# Side-chain swaps in an antibody Fv against a Cohnella AraC family regulator

The binder covers a largely helical surface of an AraC family transcriptional regulator from Cohnella, where aromatic and aliphatic side chains lie beside polar ones. All structures and outcomes here are computed predictions, not measurements.

Target: MQQHYAESLTVSALASRFHFSPDYLTRLMKQTTGLAPSVLIAQYRMNKAKHLLVHTNDAIQQISRETGYPDIAVFSRTFKKHTGQSPTLYRQEQWGGGARLREKKPK

Starting Fv: VH: QVQLQQPGAELVKPGASVKLSCKASGYGVLFSLINWVKQRPGQGLEWIGNIFQLFPVTHYNEKFKNKATLTVDTSSSTAYMQLSSLTSDDSAVYYCANRPDALFYWGQGTLVTVSA VL: DIVMTQAAPSVPVTPGESVSISCRSSKSQEDEDDDDDLYWFLQRPGQSPQLLIYRASSLASGVPDRFSGSGSGTAFTLRISRVEAEDVGVYYCLQLSDAPWTFGAGTKLELK

A model of the two together, with the target as the first chain:
């Protein structure tokens, strides 16, 4: 359940949970945070992607789908915008920079 | 509109941890995004990261990823920042801030003093 | 990380004069939605920062209109016409276009 939450977390789903229209939720969240719900959802998805990249050996394409991005090119561009690095480079640096001490050579 | 309350000061010893609070009140507090900012005496401002109450979701400046931990208690609408392994470099004023309608509002700040 | 440069660490001024404070970024701020990219704050002695300008040129509520912001891309300017004694303090720019969000080092406005 937790591992698929990022995929199912959408503006429509969140609005439905609070019994709001999507337009009302968007207006409320912009008003309270200065950000659209889609920006915050993308940040949640990118945090999940970072975790999967560091702590699993799952293929990038699989991580893309699990975090709600069926198009791997969209995933990679979004990830690079959020982190400054491609998903592949991010994994390599985390494994070389310290993450290797925690989860080296997973199967 | 949204108001942020922070305690005025904390005196702590090197090597300890401290947990700073930022209580949000006012319209829309359930959907708050709380930013944390550090200011050393006589120096500039550094963004530490933020936390959104729902989900929740956090975003850290990599410089602070191993120093600060952001959490939230949704029942009290209070954001927390824990600072670990304190050194004299951590002596600073720590602000929380939010951005209703893209405007930026600041708490009063908490002065953290790390001294033997 | 985007580096925000405020080249002048301090600017002395006589009340009634006009002054400009510069802020430059290491990366263009206008590529996407520029509504949220560049902010200006005043921190008076002993106080929390106060928002002056948001989205590079929009005046925050309650701020006198002798404050104005301009610029785009990599170069931004805060202008203060008819400086008053209450305007002393440190002025910071902040970029919100890329994480980590980064401030300029500040420009201190001092009365002569």
């Amino acid at each position: 359940m937790q591992q698929h939450y990022a995929e199912s977390l959408t503006v429509s789903a969140l609005a439905s949970r609070f019994h709001f229209s999507p337009d009302y939720l968007t207006r409320l969240m912009k008003q309270t945070t200065g950000l659209a719900p889609s920006v915050l959802i993308a940040q949640y998805r990118m945090n999940k992607a970072k975790h999967l990249l560091v702590h699993t050996n799952d293929a990038i394409q699989q991580i893309s789908r699990e975090t709600g991005y069926p198009d791997i090119a969209v995933f990679s561009r979004t990830f690079k915008k959020h982190t400054g690095q491609s998903p592949t480079l991010y994994r390599q640096e985390q494994w070389g920079g310290g993450a290797r001490l925690r989860e080296k050579k997973p199967k | 509109q949204v108001q942020l309350q922070q305690p005025g000061a904390e005196l702590v010893k090197p090597g300890a941890s401290v947990k700073l609070s930022c209580k949000a009140s006012g319209y829309g507090v359930l959907f708050s995004l709380i930013n944390w900012v550090k200011q050393r005496p006589g120096q500039g401002l550094e963004w530490i990261g933020n936390i959104f109450q729902l989900f929740p979701v956090t975003h850290y400046n990599e410089k602070f990823k191993n120093k600060a931990t952001l959490t939230v208690d949704t029942s009290s609408s209070t954001a927390y920042m824990q600072l670990s392994s304190l050194t004299s470099d951590d002596s600073a004023v720590y602000y929380c801030a939010n951005r209703p309608d893209a405007l930026f509002y600041w708490g009063q700040g908490t002065l953290v003093t790390v001294s033997a | 990380d985007i580096v925000m440069t405020q080249a002048a660490p301090s600017v002395p001024v006589t009340p009634g004069e006009s002054v400009s404070i510069s802020c430059r970024s290491s990366k263009s701020q206008e590529d996407e939605d520029d509504d949220d990219d560049l902010y200006w704050f005043l921190q008076r002695p002993g106080q929390s920062p106060q928002l002056l300008i948001y989205r590079a040129s929009s005046l925050a509520s309650g701020v006198p209109d002798r404050f104005s912001g301009s610029g785009s891309g990599t170069a931004f300017t805060l202008r203060i016409s008819r400086v008053e004694a209450e305007d002393v303090g440190v002025y910071y720019c902040l970029q919100l276009s890329d994480a980590p969000w980064t401030f300029g080092a500040g420009t201190k406005l001092e009365l002569k």

Binder residues carry H: (heavy chain) or L: (light chain), and target residues have no prefix. Numbering is sequential along each chain. Each candidate derives from the parent, the best design so far.

Initially, H:F31 in CDR-H1 lies against F18, L25, L28 and M29, with a backbone hydrogen bond to T32. In CDR-H2, H:F52 covers M29, T33 and L40, while H:F55 meets L9, L14, L40, I41 and Y44. In CDR-H3, H:R99 shares a main-chain hydrogen bond with G34.

## H:F55L

The H:F55L mutant should bind the target less avidly than the parent. Leucine keeps L9, L40 and Y44 but loses L14 and I41, suggesting that it fills this hydrophobic patch less completely than the ring.

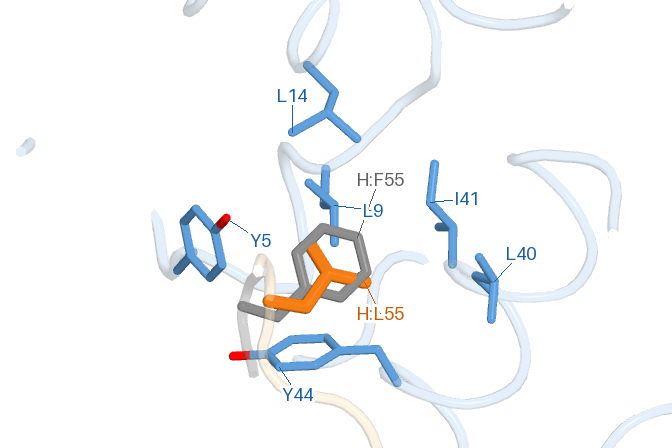
H:F55L near L9, L14, L40, I41 and Y44, with the old side chain gray, the new one orange and target residues blue. These views use one predicted model apiece and draw its polar contacts as dashes; some don't hold up in repeat predictions, and the text doesn't count them.

## H:F31L, H:V57I and H:D101F

These swaps likely make the Fv a far looser binder than the parent. They shrink the side chain facing F18 and M29, enlarge the one on Q43 and Y44, and remove a charge near G34. The candidate cannot be placed reliably, so no new contacts explain the loss.

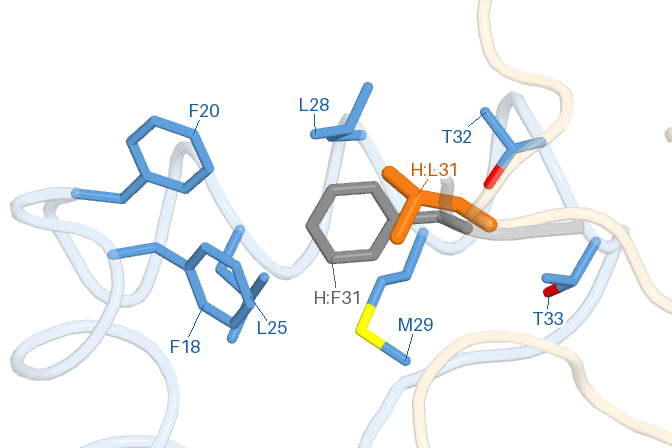
H:F31L overlaid on the parent's pose, near F18, L25, L28 and M29.

## H:F31V, H:L33H, H:R99D and L:D36Y

This set leaves the predicted hold on the target far looser, with no dependable pose. Valine may be too short to span F18 to M29, histidine adds polarity against T33, and aspartate reverses the charge beside G34. L:D36, in CDR-L1, has no lasting contact to lose.

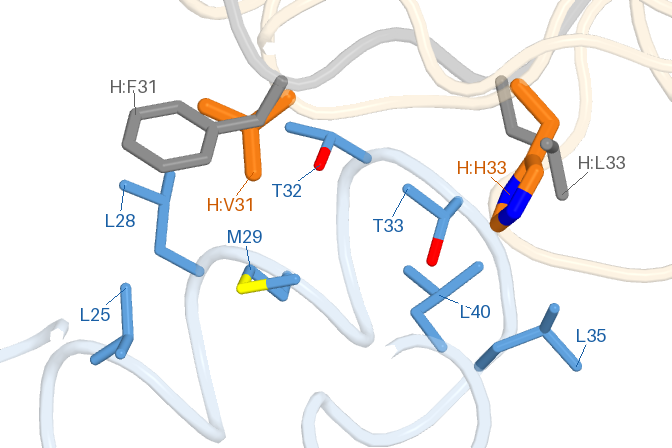
H:F31V and H:L33H overlaid on the parent's pose, near L28, M29 and T33.

## H:L33N, H:L54F, H:D101Y and L:E32Q

With these swaps in place, the modelled binder appears to fall far short of the parent, and its position is uncertain. In the parent, H:L33 rests on T33 and H:L54 on F18, while the other sites contribute little contact. Making one leucine polar and the other bulkier may spoil that fit.

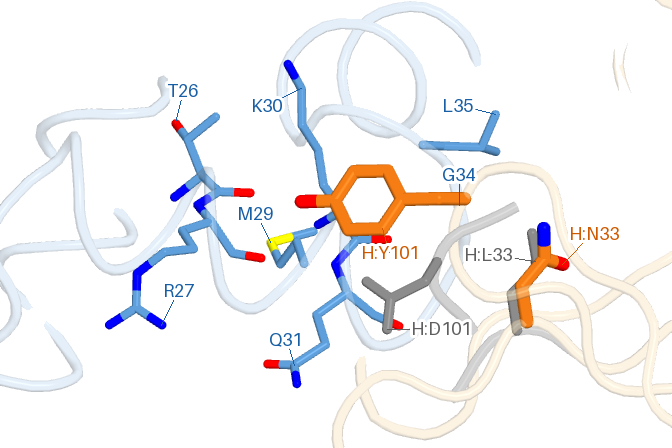
H:D101Y and H:L33N overlaid on the parent's pose, near M29, Q31 and G34.

## H:F31I, H:S32Y, H:L54V and H:P56F

This mutant should bind far less avidly than the parent. Beta-branched residues replace H:F31 and H:L54 against F18, while rings replace the unengaged H:S32 and the proline grazing Y44. The loops may change shape, but there is no reliable pose to confirm it.

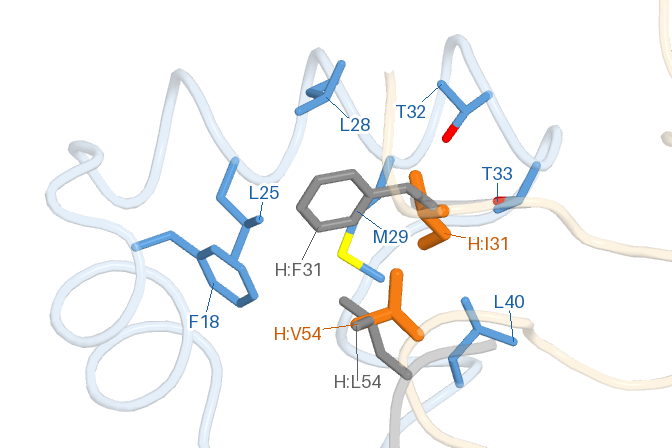
H:F31I and H:L54V overlaid on the parent's pose, near F18, L25 and M29.

## H:Y27E, H:F31W, H:L54V and H:F55R

Together these swaps likely produce a much looser binder, whose placement is unresolved. Arginine brings charge to the hydrophobic patch around I41, and tryptophan may crowd the site at L25 and L28. The shorter side chain at F18, or loss of the tyrosine skimming Y24, could also contribute.

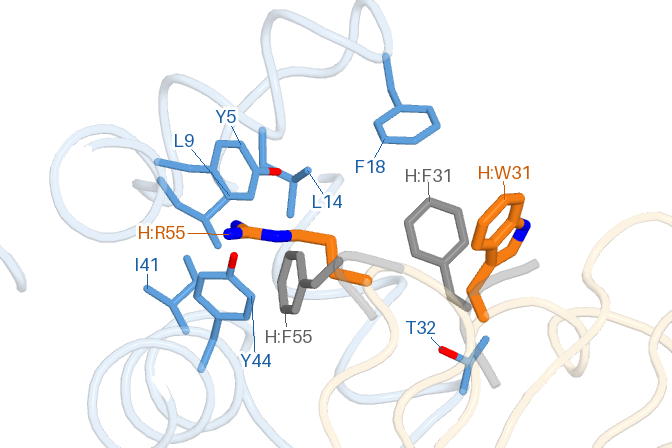
H:F31W and H:F55R overlaid on the parent's pose, near L9, F18, I41 and Y44.

## H:P100L

H:P100L leaves the predicted hold tighter, and this candidate becomes the parent. Proline only brushes Q31 and T32, whereas leucine settles against T32, perhaps through longer reach or a freer CDR-H3 backbone.

Elsewhere, H:P56 closes onto Y44, and H:H59 exchanges packing for a hydrogen bond with Q43. H:F55 loses L14, and H:T58 loses its backbone hydrogen bond to N47.

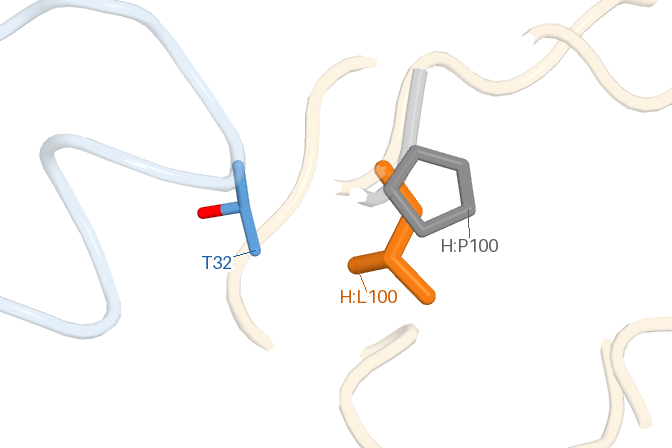
H:P100L beside T32, with the earlier binder overlaid on the candidate's pose.

## H:F31L, H:S32M and H:F55D

Carrying these swaps, the binder is expected to underperform the parent by a wide margin, and it has no trustworthy pose. Burying aspartate where phenylalanine meets L9, L40, I41 and Y44 is a plausible cost. It cannot be separated from the changes facing F18 and T32.

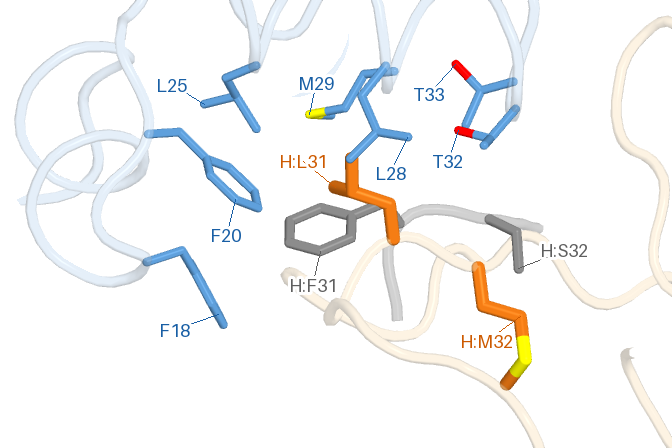
H:F31L and H:S32M overlaid on the parent's pose, near F18, L28, T32 and T33.

## H:F31L, H:F55L, H:P56E and H:D101F

This mutant should bind more avidly than the parent, and all four swaps are carried forward. Where H:D101 only grazes Q31 and T32, phenylalanine lies across Y24, R27, L28 and Q31 and makes a backbone hydrogen bond to T32. H:Y27 and H:R99 gain hydrogen bonds to the backbones of F18 and Q31, respectively, and H:L33 reaches T32.

Other contacts recede. H:L31 keeps F18, F20, L25 and L28 but loses M29 and its bond to T32. H:L55 loses L9, and H:E56 leaves Y44 to skim N47. The H:H59 bond to Q43 and the H:L100 contact with T32 also go.

The new ring may outweigh these losses, but no candidate isolates it. Context seems important, since H:F55L alone, and H:F31L with H:D101F and H:V57I, weaken predicted binding in the starting Fv.

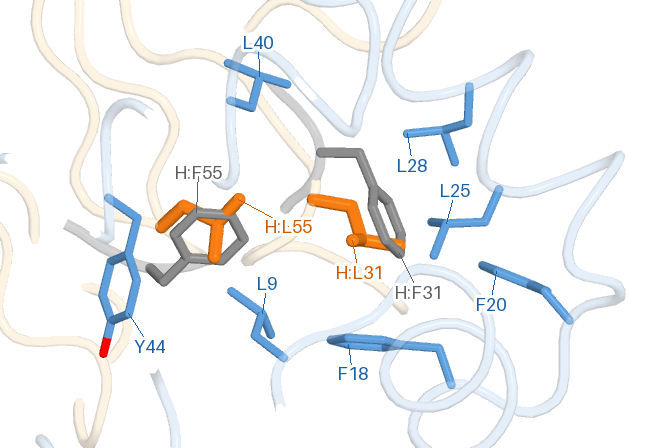
H:F31L and H:F55L near F18, F20, L25, L28, L40 and Y44.

## H:G28P

H:G28P likely makes the Fv a far looser binder than the parent. The glycine has no stable target contact and the mutant no reliable pose, so contacts do not explain this. Proline may forbid a backbone conformation that CDR-H1 needs.

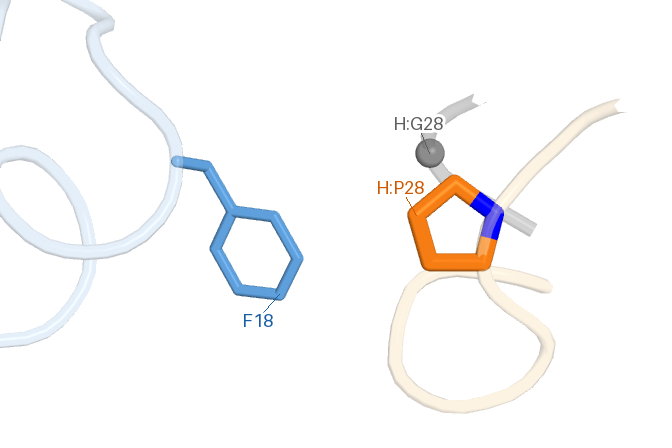
H:G28P overlaid on the parent's pose, near F18.

## H:L30D, H:L54F, H:R99Y and H:F101M

These swaps leave the computed hold far looser and the pose undetermined. They remove the ring spanning Y24 to Q31 and the arginine bonded to the Q31 backbone, either of which may unseat CDR-H3. Added charge near R17 and F18, and added bulk against L14 and F18, are other possible causes.

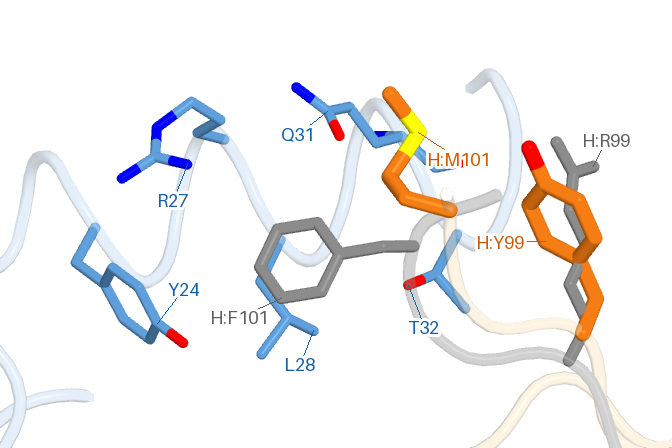
H:F101M and H:R99Y overlaid on the parent's pose, near Y24, L28 and Q31.

## H:L30F, H:F52L and H:E56R

With this combination, the modelled binder appears to trail far behind the parent, and its new contacts are uncertain. H:L30 and H:E56 touch the target only lightly in the parent, whereas H:F52 sits on M29, T33 and L40. Losing that central ring is a reasonable suspect, though the other swaps may share the cost.

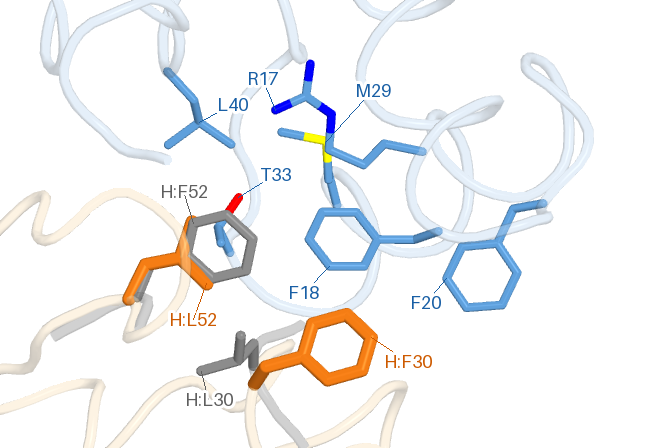
H:F52L and H:L30F near R17, F18, M29, T33 and L40.

## H:R99T

The H:R99T mutant should bind much less avidly than the parent, and it cannot be positioned with confidence. Threonine is probably too short to replace arginine's hydrogen bond to the Q31 backbone, and it lacks the positive charge.

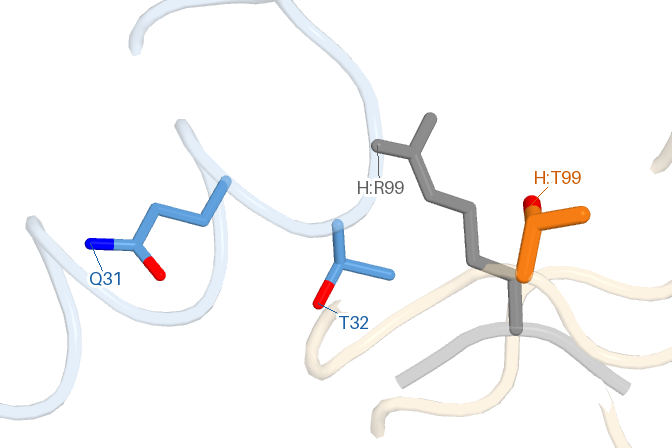
H:R99T overlaid on the parent's pose, near Q31 and T32.

## H:F101Y

H:F101Y likely makes the Fv a looser binder than the parent. Tyrosine retains Y24, L28, Q31 and the backbone hydrogen bond to T32, but loses R27. Accommodating the hydroxyl may shift the ring along the helix.

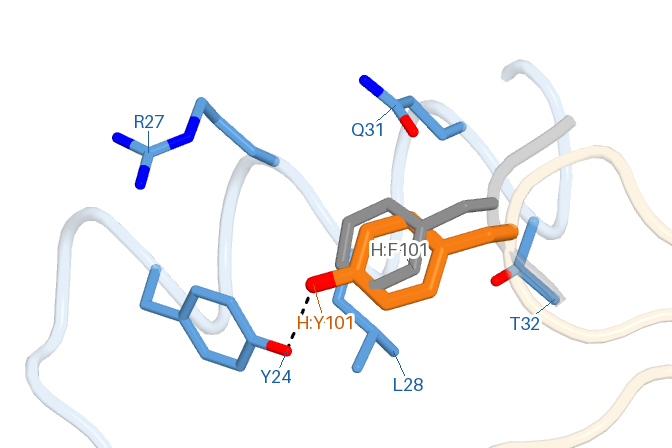
H:F101Y near Y24, R27, L28, Q31 and T32.

## H:L30Y, H:F52R, H:R99Y and H:F101M

This set leaves the expected hold far looser than the parent's, with no settled pose. Arginine puts charge where H:F52 covers M29 and L40, and H:L30Y adds bulk near F18. CDR-H3 again gives up its arginine at Q31 and its ring at Y24, so several costs may combine.

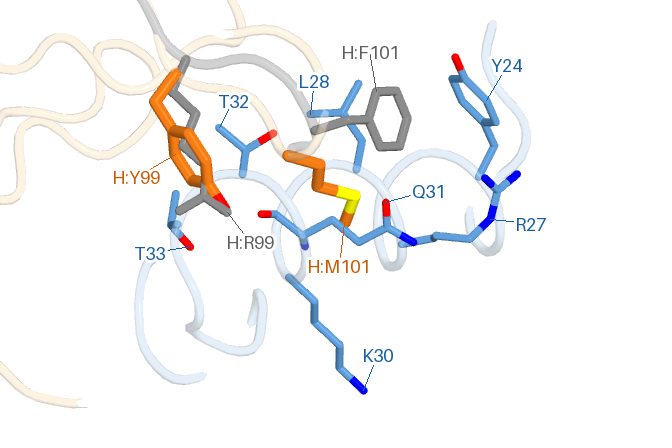
H:F101M and H:R99Y overlaid on the parent's pose, near Y24, R27, Q31 and T32.

## H:L30E, H:V57I and H:R99K

With these swaps in place, the binder is predicted to outbind the parent, which it replaces. Lysine hydrogen-bonds to the backbones of both Q31 and T32, where arginine reaches only Q31; its flexible, charged donor plausibly suits these carbonyls. Glutamate rests against F18, which H:L30 only brushes, and isoleucine keeps valine's contacts with L40 and Q43.

H:E56 now meets Y44, while H:L31 loses L25 and L28 and H:Y27 loses its bond to F18. The gain cannot be assigned to one swap.

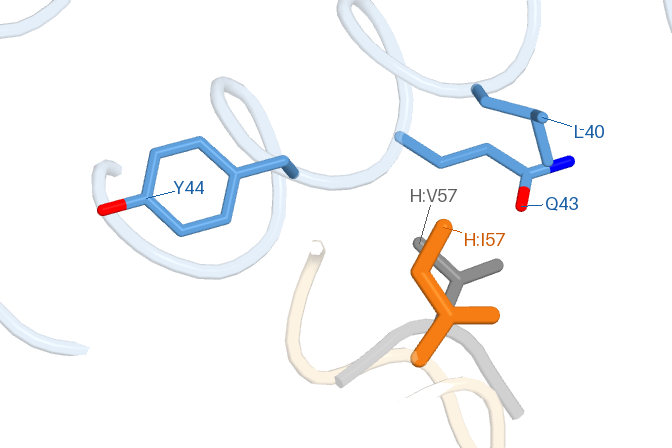
H:V57I near L40, Q43 and Y44.

## The resulting Fv

The best design overall carries H:L30E, H:F31L, H:F55L, H:P56E, H:V57I, H:R99K, H:P100L and H:D101F. It is predicted to bind far better than the starting Fv, through a confidently modelled interface.

Final Fv: VH: QVQLQQPGAELVKPGASVKLSCKASGYGVELSLINWVKQRPGQGLEWIGNIFQLLEITHYNEKFKNKATLTVDTSSSTAYMQLSSLTSDDSAVYYCANKLFALFYWGQGTLVTVSA VL: DIVMTQAAPSVPVTPGESVSISCRSSKSQEDEDDDDDLYWFLQRPGQSPQLLIYRASSLASGVPDRFSGSGSGTAFTLRISRVEAEDVGVYYCLQLSDAPWTFGAGTKLELK

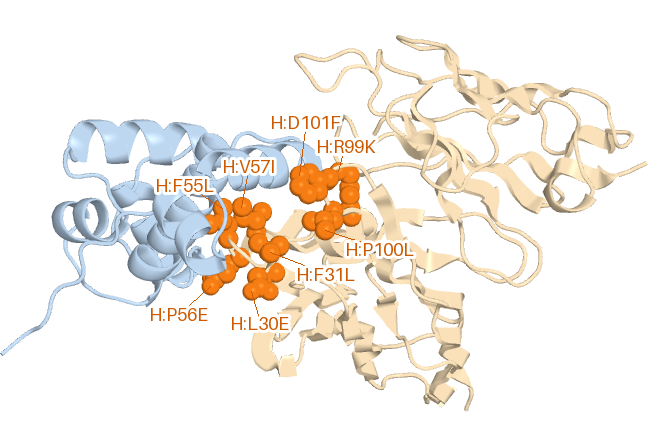
The final complex, with the target pale blue, the binder pale orange and side chains that differ from the start as orange spheres.

## What this target wants from a binder

The predictions favor a broad hydrophobic face built from the heavy-chain loops. Phenylalanine at H:101 covers Y24, R27, L28 and Q31, and is preferred to tyrosine. Beside it, leucine at H:100 improves on proline and ends up against L28. H:99 appears to need a long, positively charged donor for the backbone around Q31 and T32.

In the middle, aromatic H:F52 covers M29 and T33, and H:L33 meets T32. H:E30, H:L31 and H:L54 surround F18, while H:L55, H:E56 and H:I57 cover the helix from L40 to Y44. Leucine serves at H:31 and H:55 in this combination, and glutamate is tolerated at the edges.

The predictions argue against proline at H:28 and threonine at H:99. Less directly, because only combined swaps test them, they disfavor charge at H:55, polar residues at H:33, and replacing H:F52 or H:L54. They also favor judging swaps in context, since a side chain that costs contacts alone can still belong to a better interface.